Notebook: redesigning a small helical binder against adenine phosphoribosyltransferase

The target is adenine phosphoribosyltransferase from Bordetella bronchiseptica, an enzyme that salvages adenine by turning it into AMP. The chain used here may be one domain of it.

Target sequence: MLLFPGTFTMQTDYAELVRRTIRSVPDWPTPGVTFRDITPVLQDPRTFRVLIDLFVYRYMRQRLDLVAGVDARGFIVGAVLAHELNLGFVPVRKKGKLPYRTVAEEYSLEYGNAAVEMHTDSVRTGQRVLLVDDLIATGGTMLAAIKLLQRLGANVVEAAAIIDLPYLGGSAQITATGTPLYTVCQYQEGD

The site is mostly helical. One stretch runs from Met10 to Arg20, a second from Arg46 to Arg61, and a short third covers His83 to Leu85. Loop residues such as Arg63 and Asn86 and the strand residue Arg128 lie at the edges. Greasy side chains (Leu17, Val50, Met60) sit among charged ones (Arg49, Asp53, Arg61, Glu84).

The binder is a 65-residue helical miniprotein, and the starting design is the first parent.

Starting binder: MSDRFDDEEFEREYYRDRFEEMSEIYKEVKKDDEFSDEEKELVKERYERISSDYREFLKELEERR

Modelled complex:
């Protein structure tokens, strides 16, 4: 007997449709790397609608005040989702790209450092924020964005992305901070 | 695994699944005192839009037959 589900019952099939539509480009940009290109998902109106609806139906069940999106592809999903949920959108940008008053957070790269920044007036203390990017690899950018939002007084209720590459460790580091993470699909090493 | 790219069959399942999911969300949110009146109204408006889209989709299919 089927009981009435409390979640999107076809989510696995729709997540798989998104995954199958992502283009995997072996040995790009360098040998040994497989680039996961979301462009075909964005170009196809059916699959793009499916992708956005996966986030919408999840987050309509949650009380959110704001969506933050990470430079640059996190802006696409983040802005569309904010609009669908009737919320505002704020960017987390690479340092140096925002005018006006900003705060920044640094994070380590294999060779040197990078930073992201946000406007000082992006959030009010206690606002419930969803943080969105397209892909989680090593997690450095997402972790820096979480710290930055928390410094501005936000409650980061969840981080979200389209793709997780768990073998690179970023998703585990994000959840170890106590921030829940949702991703539509994953790739394992060698996929 | 079966190919889910048959346009009409995919659309039928997707429109139905969207409507059913939105119906459940609306029922849950409507009864949840943690949601504000404004938040409940936004969920209601989306439910109404999704319901209307589904009815229009079914009507369009009937007109093609």
């Amino acid at each position: 007997m089927l009981l009435f589900p409390g979640t999107f019952t076809m989510q696995t099939d729709y997540a798989e449709l998104v995954r199958r539509t992502i283009r995997s480009v072996p040995d790009w940009p360098t040998p040994g790397v497989t680039f996961r290109d979301i462009t075909p998902v964005l170009q196809d109106p059916r699959t793009f609608r499916v992708l956005i609806d996966l986030f919408v139906y999840r987050y309509m069940r949650q009380r959110l005040d704001l969506v933050a999106g990470v430079d640059a592809r996190g802006f696409i999903v983040g802005a569309v989702l904010a609009h669908e949920l009737n919320l505002g959108f704020v960017p987390v940008r690479k340092k140096g790209k925002l005018p006006y008053r900003t705060v920044a957070e640094e994070y380590s790269l294999e060779y040197g450092n990078a930073a992201v920044e946000m406007h000082t007036d992006s959030v009010r203390t206690g606002q419930r924020v969803l943080l969105v990017d397209d892909l989680i690899a090593t997690g450095g950018t997402m972790l820096a964005a979480i710290k930055l939002l928390q410094r501005l007084g936000a409650n980061v209720v969840e981080a979200a992305a389209i793709i997780d590459l768990p073998y690179l460790g970023g998703s585990a580091q994000i959840t170890a901070t106590g921030t829940p993470l949702y991703t539509v699909c994953q790739y394992q090493e060698g996929d | 695994m079966s190919d889910r790219f048959d346009d009409e069959e995919f659309e039928r399942e997707y429109y139905r699944d969207r409507f059913e999911e939105m119906s459940e969300i609306y029922k849950e949110v409507k009864k949840d005192d943690e949601f504000s009146d404004e938040e409940k109204e936004l969920v209601k408006e989306r439910y109404e839009r999704i319901s209307s889209d589904y009815r229009e989709f079914l009507k369009e299919l009937e007109e093609r037959r």

Its helix 2 lies at the centre of the interface, with Tyr14, Met22 and Ile25 against the target and Glu21 and Glu28 paired with the target's Arg61. Helix 1, the loop after helix 2, and helix 3 supply the rest. Every structure and every outcome below is computed; nothing here has been measured at the bench.

Step 1. The swap is Glu63→Ala, near the end of helix 3. In the parent, Glu63 has no lasting contact with the target. The predicted binding is essentially unchanged, and the parent stays. Ala63 also touches nothing, so the likely reason is simply that this position lies outside the interface.

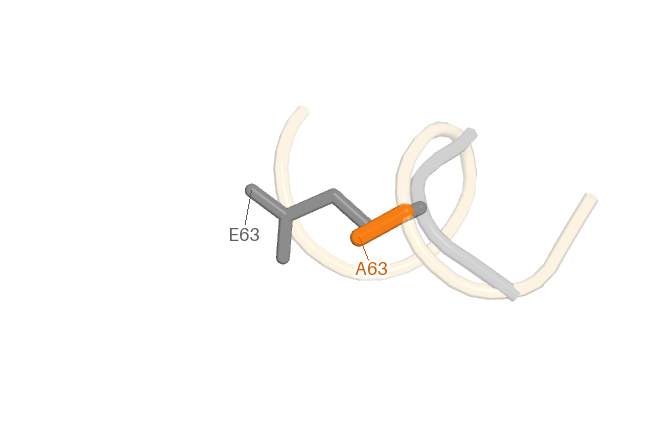
Glu63→Ala, old side chain gray and new one orange, with no target residue (blue) close enough to be drawn. In every panel, a dashed line is a polar contact in that particular model; the text goes by what most predictions agree on, which may be fewer bonds.

Step 2. The swap is Met22→Asn in helix 2. Met22 rests against the target's Met60, one nonpolar side chain on another. The variant is predicted to bind more weakly, and the parent is kept. The model cannot place the new interface reliably, so Asn22 has no contacts to read. A polar amide is probably a poor partner for Met60.

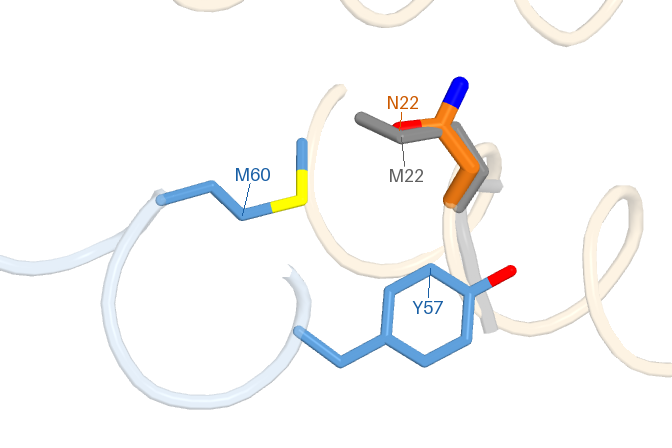
Met22→Asn, with the target's Tyr57 and Met60.

Step 3. Two swaps come together: Met22→Ile + Arg46→Val. Met22 again sits on the target's Met60. Arg46, in helix 3, lies against Met60 too and forms salt bridges with the target's Asp53 and Glu84. The result is a predicted gain, and this double variant becomes the parent. Ile22 keeps Met60, while Val46 gives up both salt bridges and lies against Met60 and Leu85. The pose also shifts: the binder's Glu39 now pairs with the target's Arg128, and Glu34 loses its salt bridge with Arg63. Nonpolar side chains at both positions plausibly suit Met60, but the pair cannot be split into separate credits.

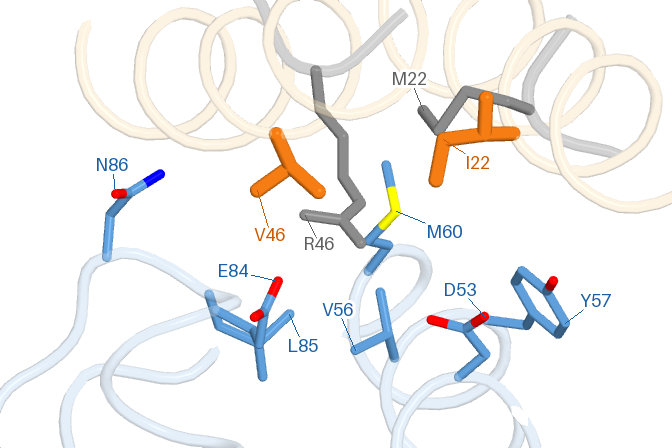
Met22→Ile and Arg46→Val, with the target's Asp53, Val56, Tyr57, Met60, Glu84, Leu85 and Asn86.

Step 4. The swap is Val46→Phe, at the helix 3 position where Val touches the target's Met60 and Leu85. A large predicted loss follows, and Val46 stays. Phe46 reaches Val56, Met60 and Glu84, yet the binder's Tyr14 loses its hydrogen bond to Tyr57 and Leu42 loses its backbone hydrogen bond to Asn86. The ring is nonpolar like Val but much larger, so crowding is a reasonable guess.

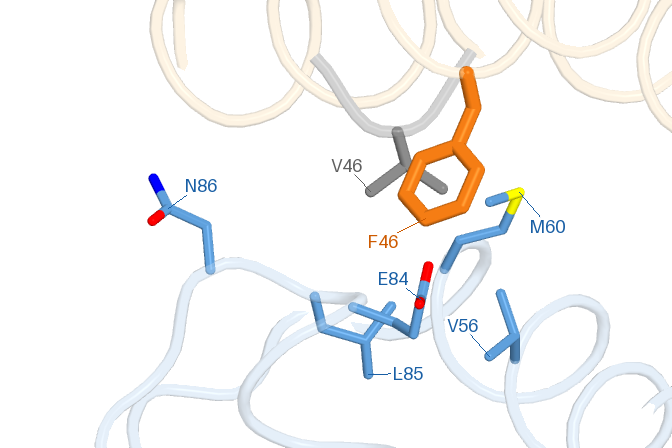
Val46→Phe, with the target's Val56, Met60, Glu84, Leu85 and Asn86.

Step 5. The swap is Phe35→Leu, in the loop before helix 3. Phe35 lies against the target's Arg63. The variant is predicted to bind much more weakly, so the parent carries on. Leu35 still touches Arg63, but the salt bridge between the binder's Glu39 and the target's Arg128 is gone. Leu lacks the aromatic ring that can sit well against an arginine, though that alone hardly accounts for so large a drop.

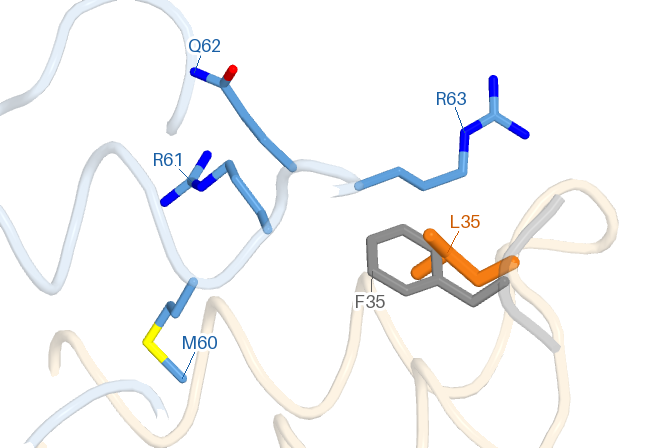
Phe35→Leu, with the target's Met60, Arg61, Gln62 and Arg63.

Step 6. Two swaps are made: Asp6→Pro + Asp17→Gln. Asp6, in helix 1, has no lasting contact. Asp17, in helix 2, touches the target's Met10 and hydrogen-bonds to its Tyr14. Together they bring a large predicted loss, and neither is kept. With no dependable pose, the new contacts are unknown. Proline can disrupt a helix, which may matter here, but the share due to Gln17 cannot be told.

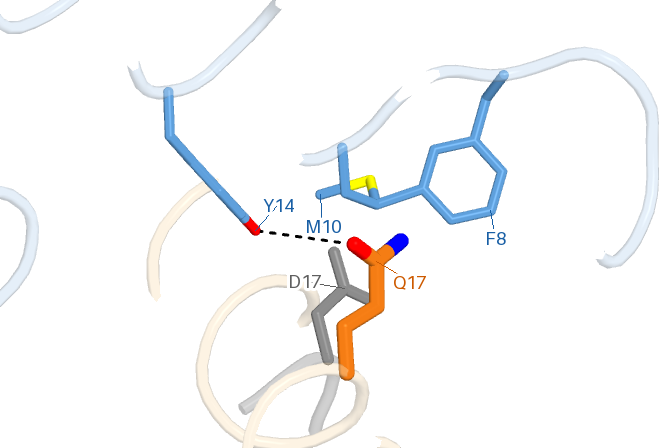
Asp17→Gln, with the target's Phe8, Met10 and Tyr14.

Step 7. The swap is Phe5→Trp in helix 1. In the current parent, Phe5 has no steady partner on the target. The prediction hardly moves, and Phe5 stays. This is despite new contacts: Trp5 lies against the target's Leu17, Arg46 and Val50 and hydrogen-bonds to Thr47. The larger aromatic side chain probably reaches what Phe does not, but the contacts do not explain why that brings no benefit.

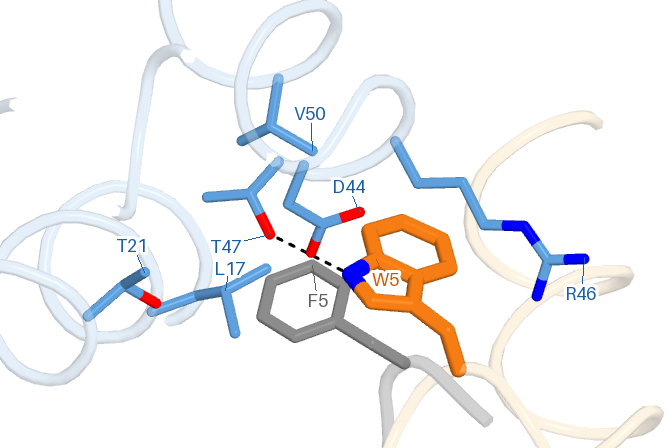
Phe5→Trp, with the target's Leu17, Thr21, Asp44, Arg46, Thr47 and Val50.

Step 8. The swap is Tyr14→Ile, in the middle of the helix 2 face. The binder's Tyr14 touches the target's own Tyr14, Arg49, Val50 and Asp53, and hydrogen-bonds to Asp53 and Tyr57. The outcome is a predicted loss, and the binder's Tyr14 remains. Ile14 keeps Arg49 and Val50 and adds Arg46, but both hydrogen bonds disappear. An aliphatic side chain cannot replace them, which is the likely cost.

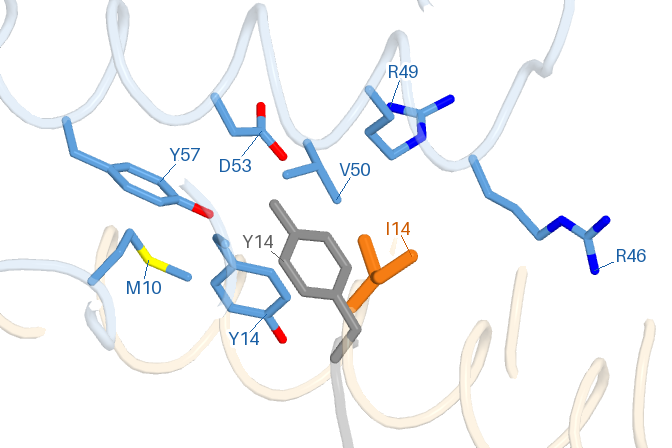
Tyr14→Ile, with the target's Met10, Tyr14, Arg46, Arg49, Val50, Asp53 and Tyr57.

Step 9. Two swaps are joined: Tyr14→Arg + Phe35→Tyr. The binder's Tyr14 makes the contacts just described, and Phe35 lies against the target's Arg63. The pair is predicted to bind far more weakly, and the parent is unchanged. No trustworthy pose emerges. A positive charge near the target's Arg49 is one plausible problem, but the swaps are not separated, so Tyr35 is not judged on its own.

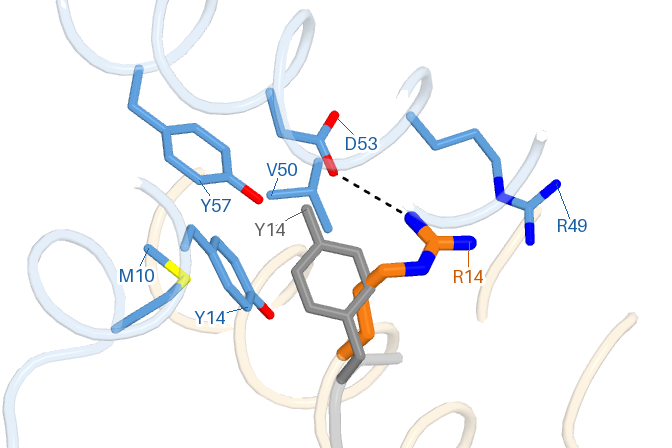
Tyr14→Arg, with the target's Met10, Tyr14, Arg49, Val50, Asp53 and Tyr57.

Step 10. The swaps are Ile25→Trp + Arg49→Ala. Ile25, in helix 2, nestles among the target's Tyr57, Met60 and Arg61. The binder's Arg49, in helix 3, forms a salt bridge with the target's Glu84 and hydrogen-bonds to its backbone. The predicted loss is large, and both old residues stay. The new interface cannot be read with any confidence. Ala49 has no charge to offer Glu84, and that may contribute, as may the bulk of Trp25.

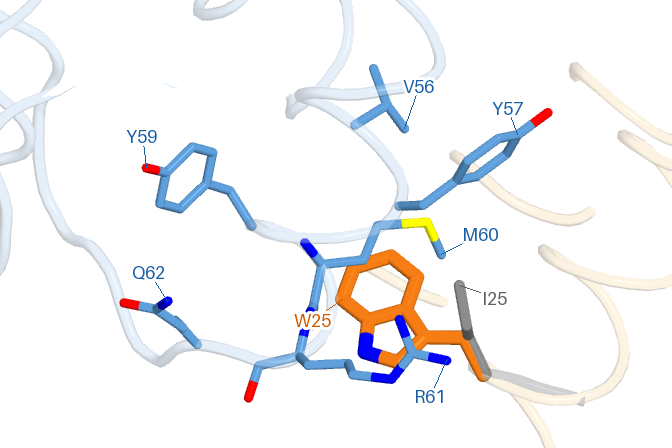
Ile25→Trp, laid onto the earlier design's pose, with the target's Val56, Tyr57, Tyr59, Met60, Arg61 and Gln62.

Step 11. Phe5→Trp returns, now as Phe5→Trp + Tyr14→Trp. Phe5 still lacks a steady contact, and the binder's Tyr14 holds its place by the target's Tyr14, Arg49, Val50 and Asp53. Binding is predicted to weaken greatly, and the parent stands. Trp5 finds Leu17, Arg46, Val50 and Thr47 again. Trp14 keeps Tyr14, Arg49 and Val50 but loses the hydrogen bonds to Asp53 and Tyr57. As Trp5 alone is nearly neutral in this same parent, the loss probably comes from Trp14 or from the pairing.

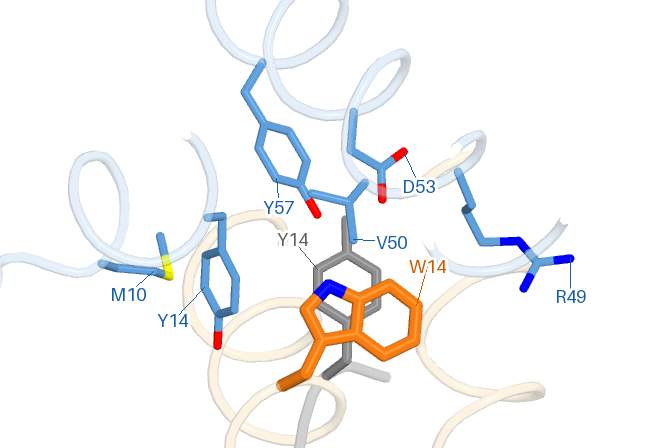
Tyr14→Trp, with the target's Met10, Tyr14, Arg49, Val50, Asp53 and Tyr57.

Step 12. The swap is Leu42→Asn, in helix 3. Leu42 meets the target only through its backbone, which hydrogen-bonds to Asn86. This brings a predicted gain, and Asn42 enters the parent. Its side chain hydrogen-bonds to the backbone of the target's Leu85, and a hydrogen bond to Asn86 is present too. A polar amide likely suits this polar edge better than a greasy side chain.

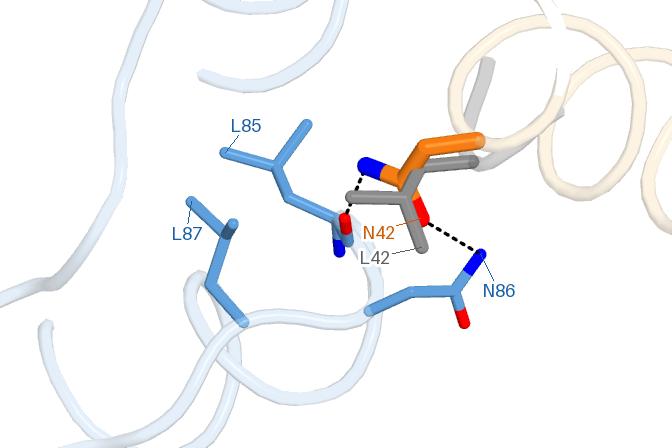
Leu42→Asn, with the target's Leu85, Asn86 and Leu87.

Step 13. Two helix 2 swaps are combined: Glu21→Arg + Ile25→Val. Glu21 touches the target's Tyr57 and forms a salt bridge with Arg61; Ile25 sits by Tyr57, Met60 and Arg61. The pair is predicted to bind more weakly and is not carried forward. Arg21 keeps Tyr57 but loses the salt bridge, and Val25 no longer reaches Tyr57. Placing a positive charge near Arg61 is the plainest suspect, though the shorter Val25 may share the blame.

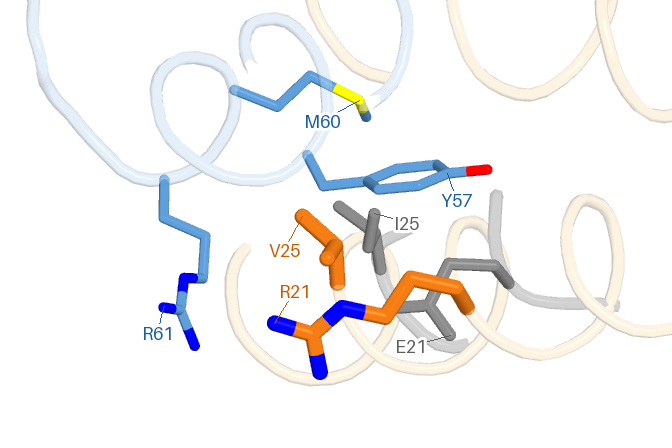
Glu21→Arg and Ile25→Val, with the target's Tyr57, Met60 and Arg61.

Step 14. The swaps are Asp6→Glu + Asn42→Asp. Asp6 has no lasting contact, while Asn42 hydrogen-bonds to Asn86 and to the backbone of Leu85. A predicted loss results, and Asn42 stays. Asp42 lies against Asn86 and keeps a backbone hydrogen bond to it, but the side-chain link to Leu85 is gone. A negative charge is probably a poorer match here than a neutral amide, although Glu6 is not ruled out as a factor.

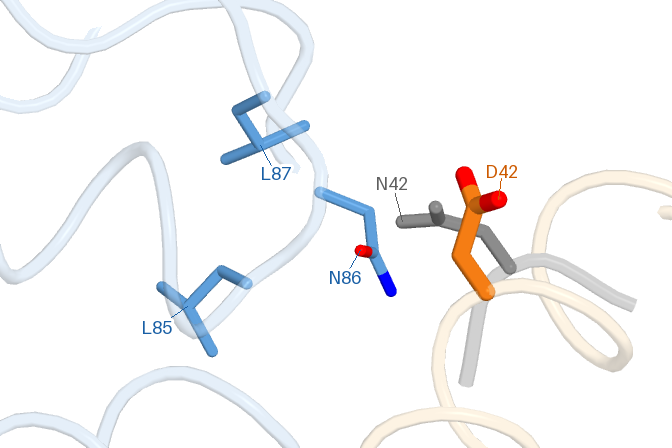
Asn42→Asp, with the target's Leu85, Asn86 and Leu87.

Step 15. The swaps are Phe5→Trp + Val43→Ala. Phe5 is still without a steady contact, and Val43, in helix 3, only grazes the target's Met60. The pair earns a predicted gain and becomes the parent. Trp5 again meets Leu17, Arg46, Val50 and Thr47, and Ala43 now sits against Met60. Some contacts go, including the side-chain hydrogen bond from Asn42 to Leu85's backbone. The smaller Ala43 may allow a closer fit, but Trp5 was neutral alone in an earlier parent, so the credit stays shared.

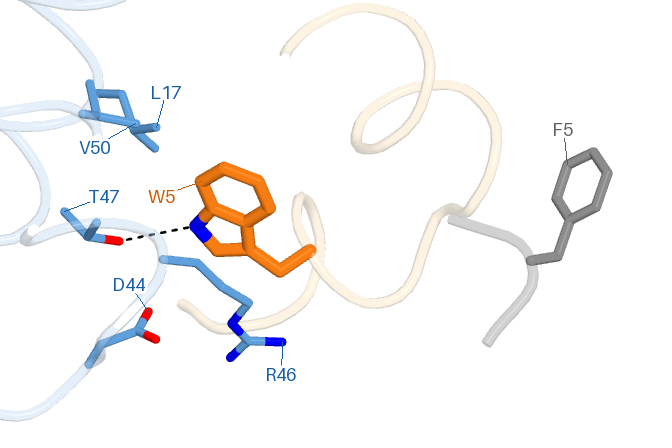
Phe5→Trp, with the old binder laid onto the new pose and the target's Leu17, Asp44, Arg46, Thr47 and Val50.

Step 16. The swaps are Ile25→Tyr + Arg49→Leu. Ile25 keeps its place among the target's Tyr57, Met60 and Arg61, and the binder's Arg49 hydrogen-bonds to Asn86 and to the backbone of Glu84. The prediction falls sharply, and the parent holds. Again the pose is too uncertain to give contacts. Leu49 cannot make the polar contacts of Arg49, a likely part of the cost, with Tyr25's part unresolved.

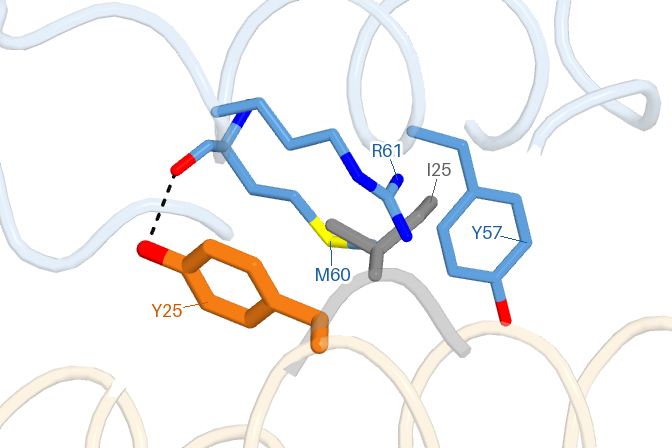
Ile25→Tyr, with the target's Tyr57, Met60 and Arg61.

Step 17. The swap is Glu13→Gln, in helix 2, where Glu13 makes only marginal contact with the target's Tyr14. The predicted binding is about level with the parent, which is retained. Gln13 makes the same faint contact, so losing the charge probably matters little at this spot.

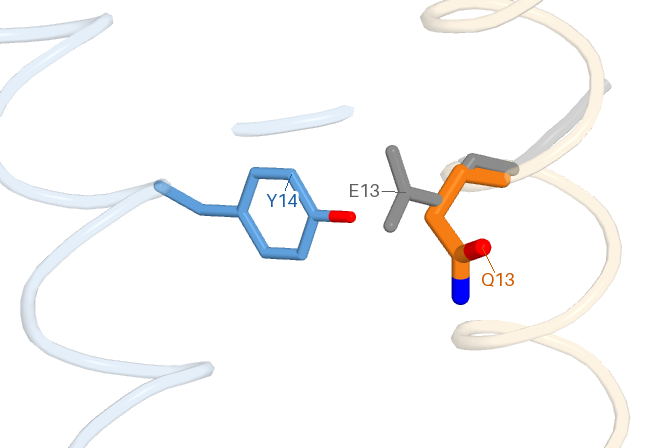
Glu13→Gln, with the target's Tyr14.

The best design is therefore the parent from step 15, with Trp5, Ile22, Asn42, Ala43 and Val46. It shows a large predicted gain over the starting design, and the model is confident of its interface.

Final binder: MSDRWDDEEFEREYYRDRFEEISEIYKEVKKDDEFSDEEKENAKEVYERISSDYREFLKELEERR

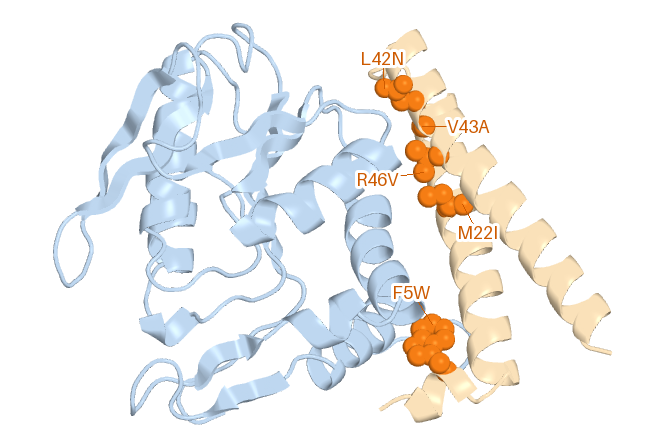
The whole final complex, target pale blue and binder pale orange, with the side chains that differ from the start as orange spheres.

What this target wants from a binder, as far as the predictions go, is a helix 2 that combines an aromatic hydroxyl, a nonpolar strip and acids. At position 14 they favor Tyr, which can lie against the target's Tyr14 and Val50 while hydrogen-bonding to Asp53; Ile alone loses, and Trp and Arg lose in pairs. Around Met60, they favor compact nonpolar side chains: Ile22, Val46 and perhaps Ala43. Asn22 and the bulky Phe46 each lose alone. Ile25 is best left as it is, since Val, Trp and Tyr all appear in losing pairs, though none is tested by itself.

At the edges, polarity matters more. Asn42 suits the stretch at Leu85 and Asn86 better than Leu, and probably better than Asp. The binder's Arg49 appears to matter for Glu84, with Ala and Leu both in losing pairs. Phe35 is preferred to Leu beside Arg63. Acids at 21, 28, 34 and 39 face the target's Arg61, Arg63 and Arg128, so positive charge there is a risk, though only position 21 is tested, and in a pair. Trp5 adds contacts near Leu17 and Thr47, but its benefit is unproven alone. Positions 13 and 63 seem tolerant of the swaps tried and offer little to gain.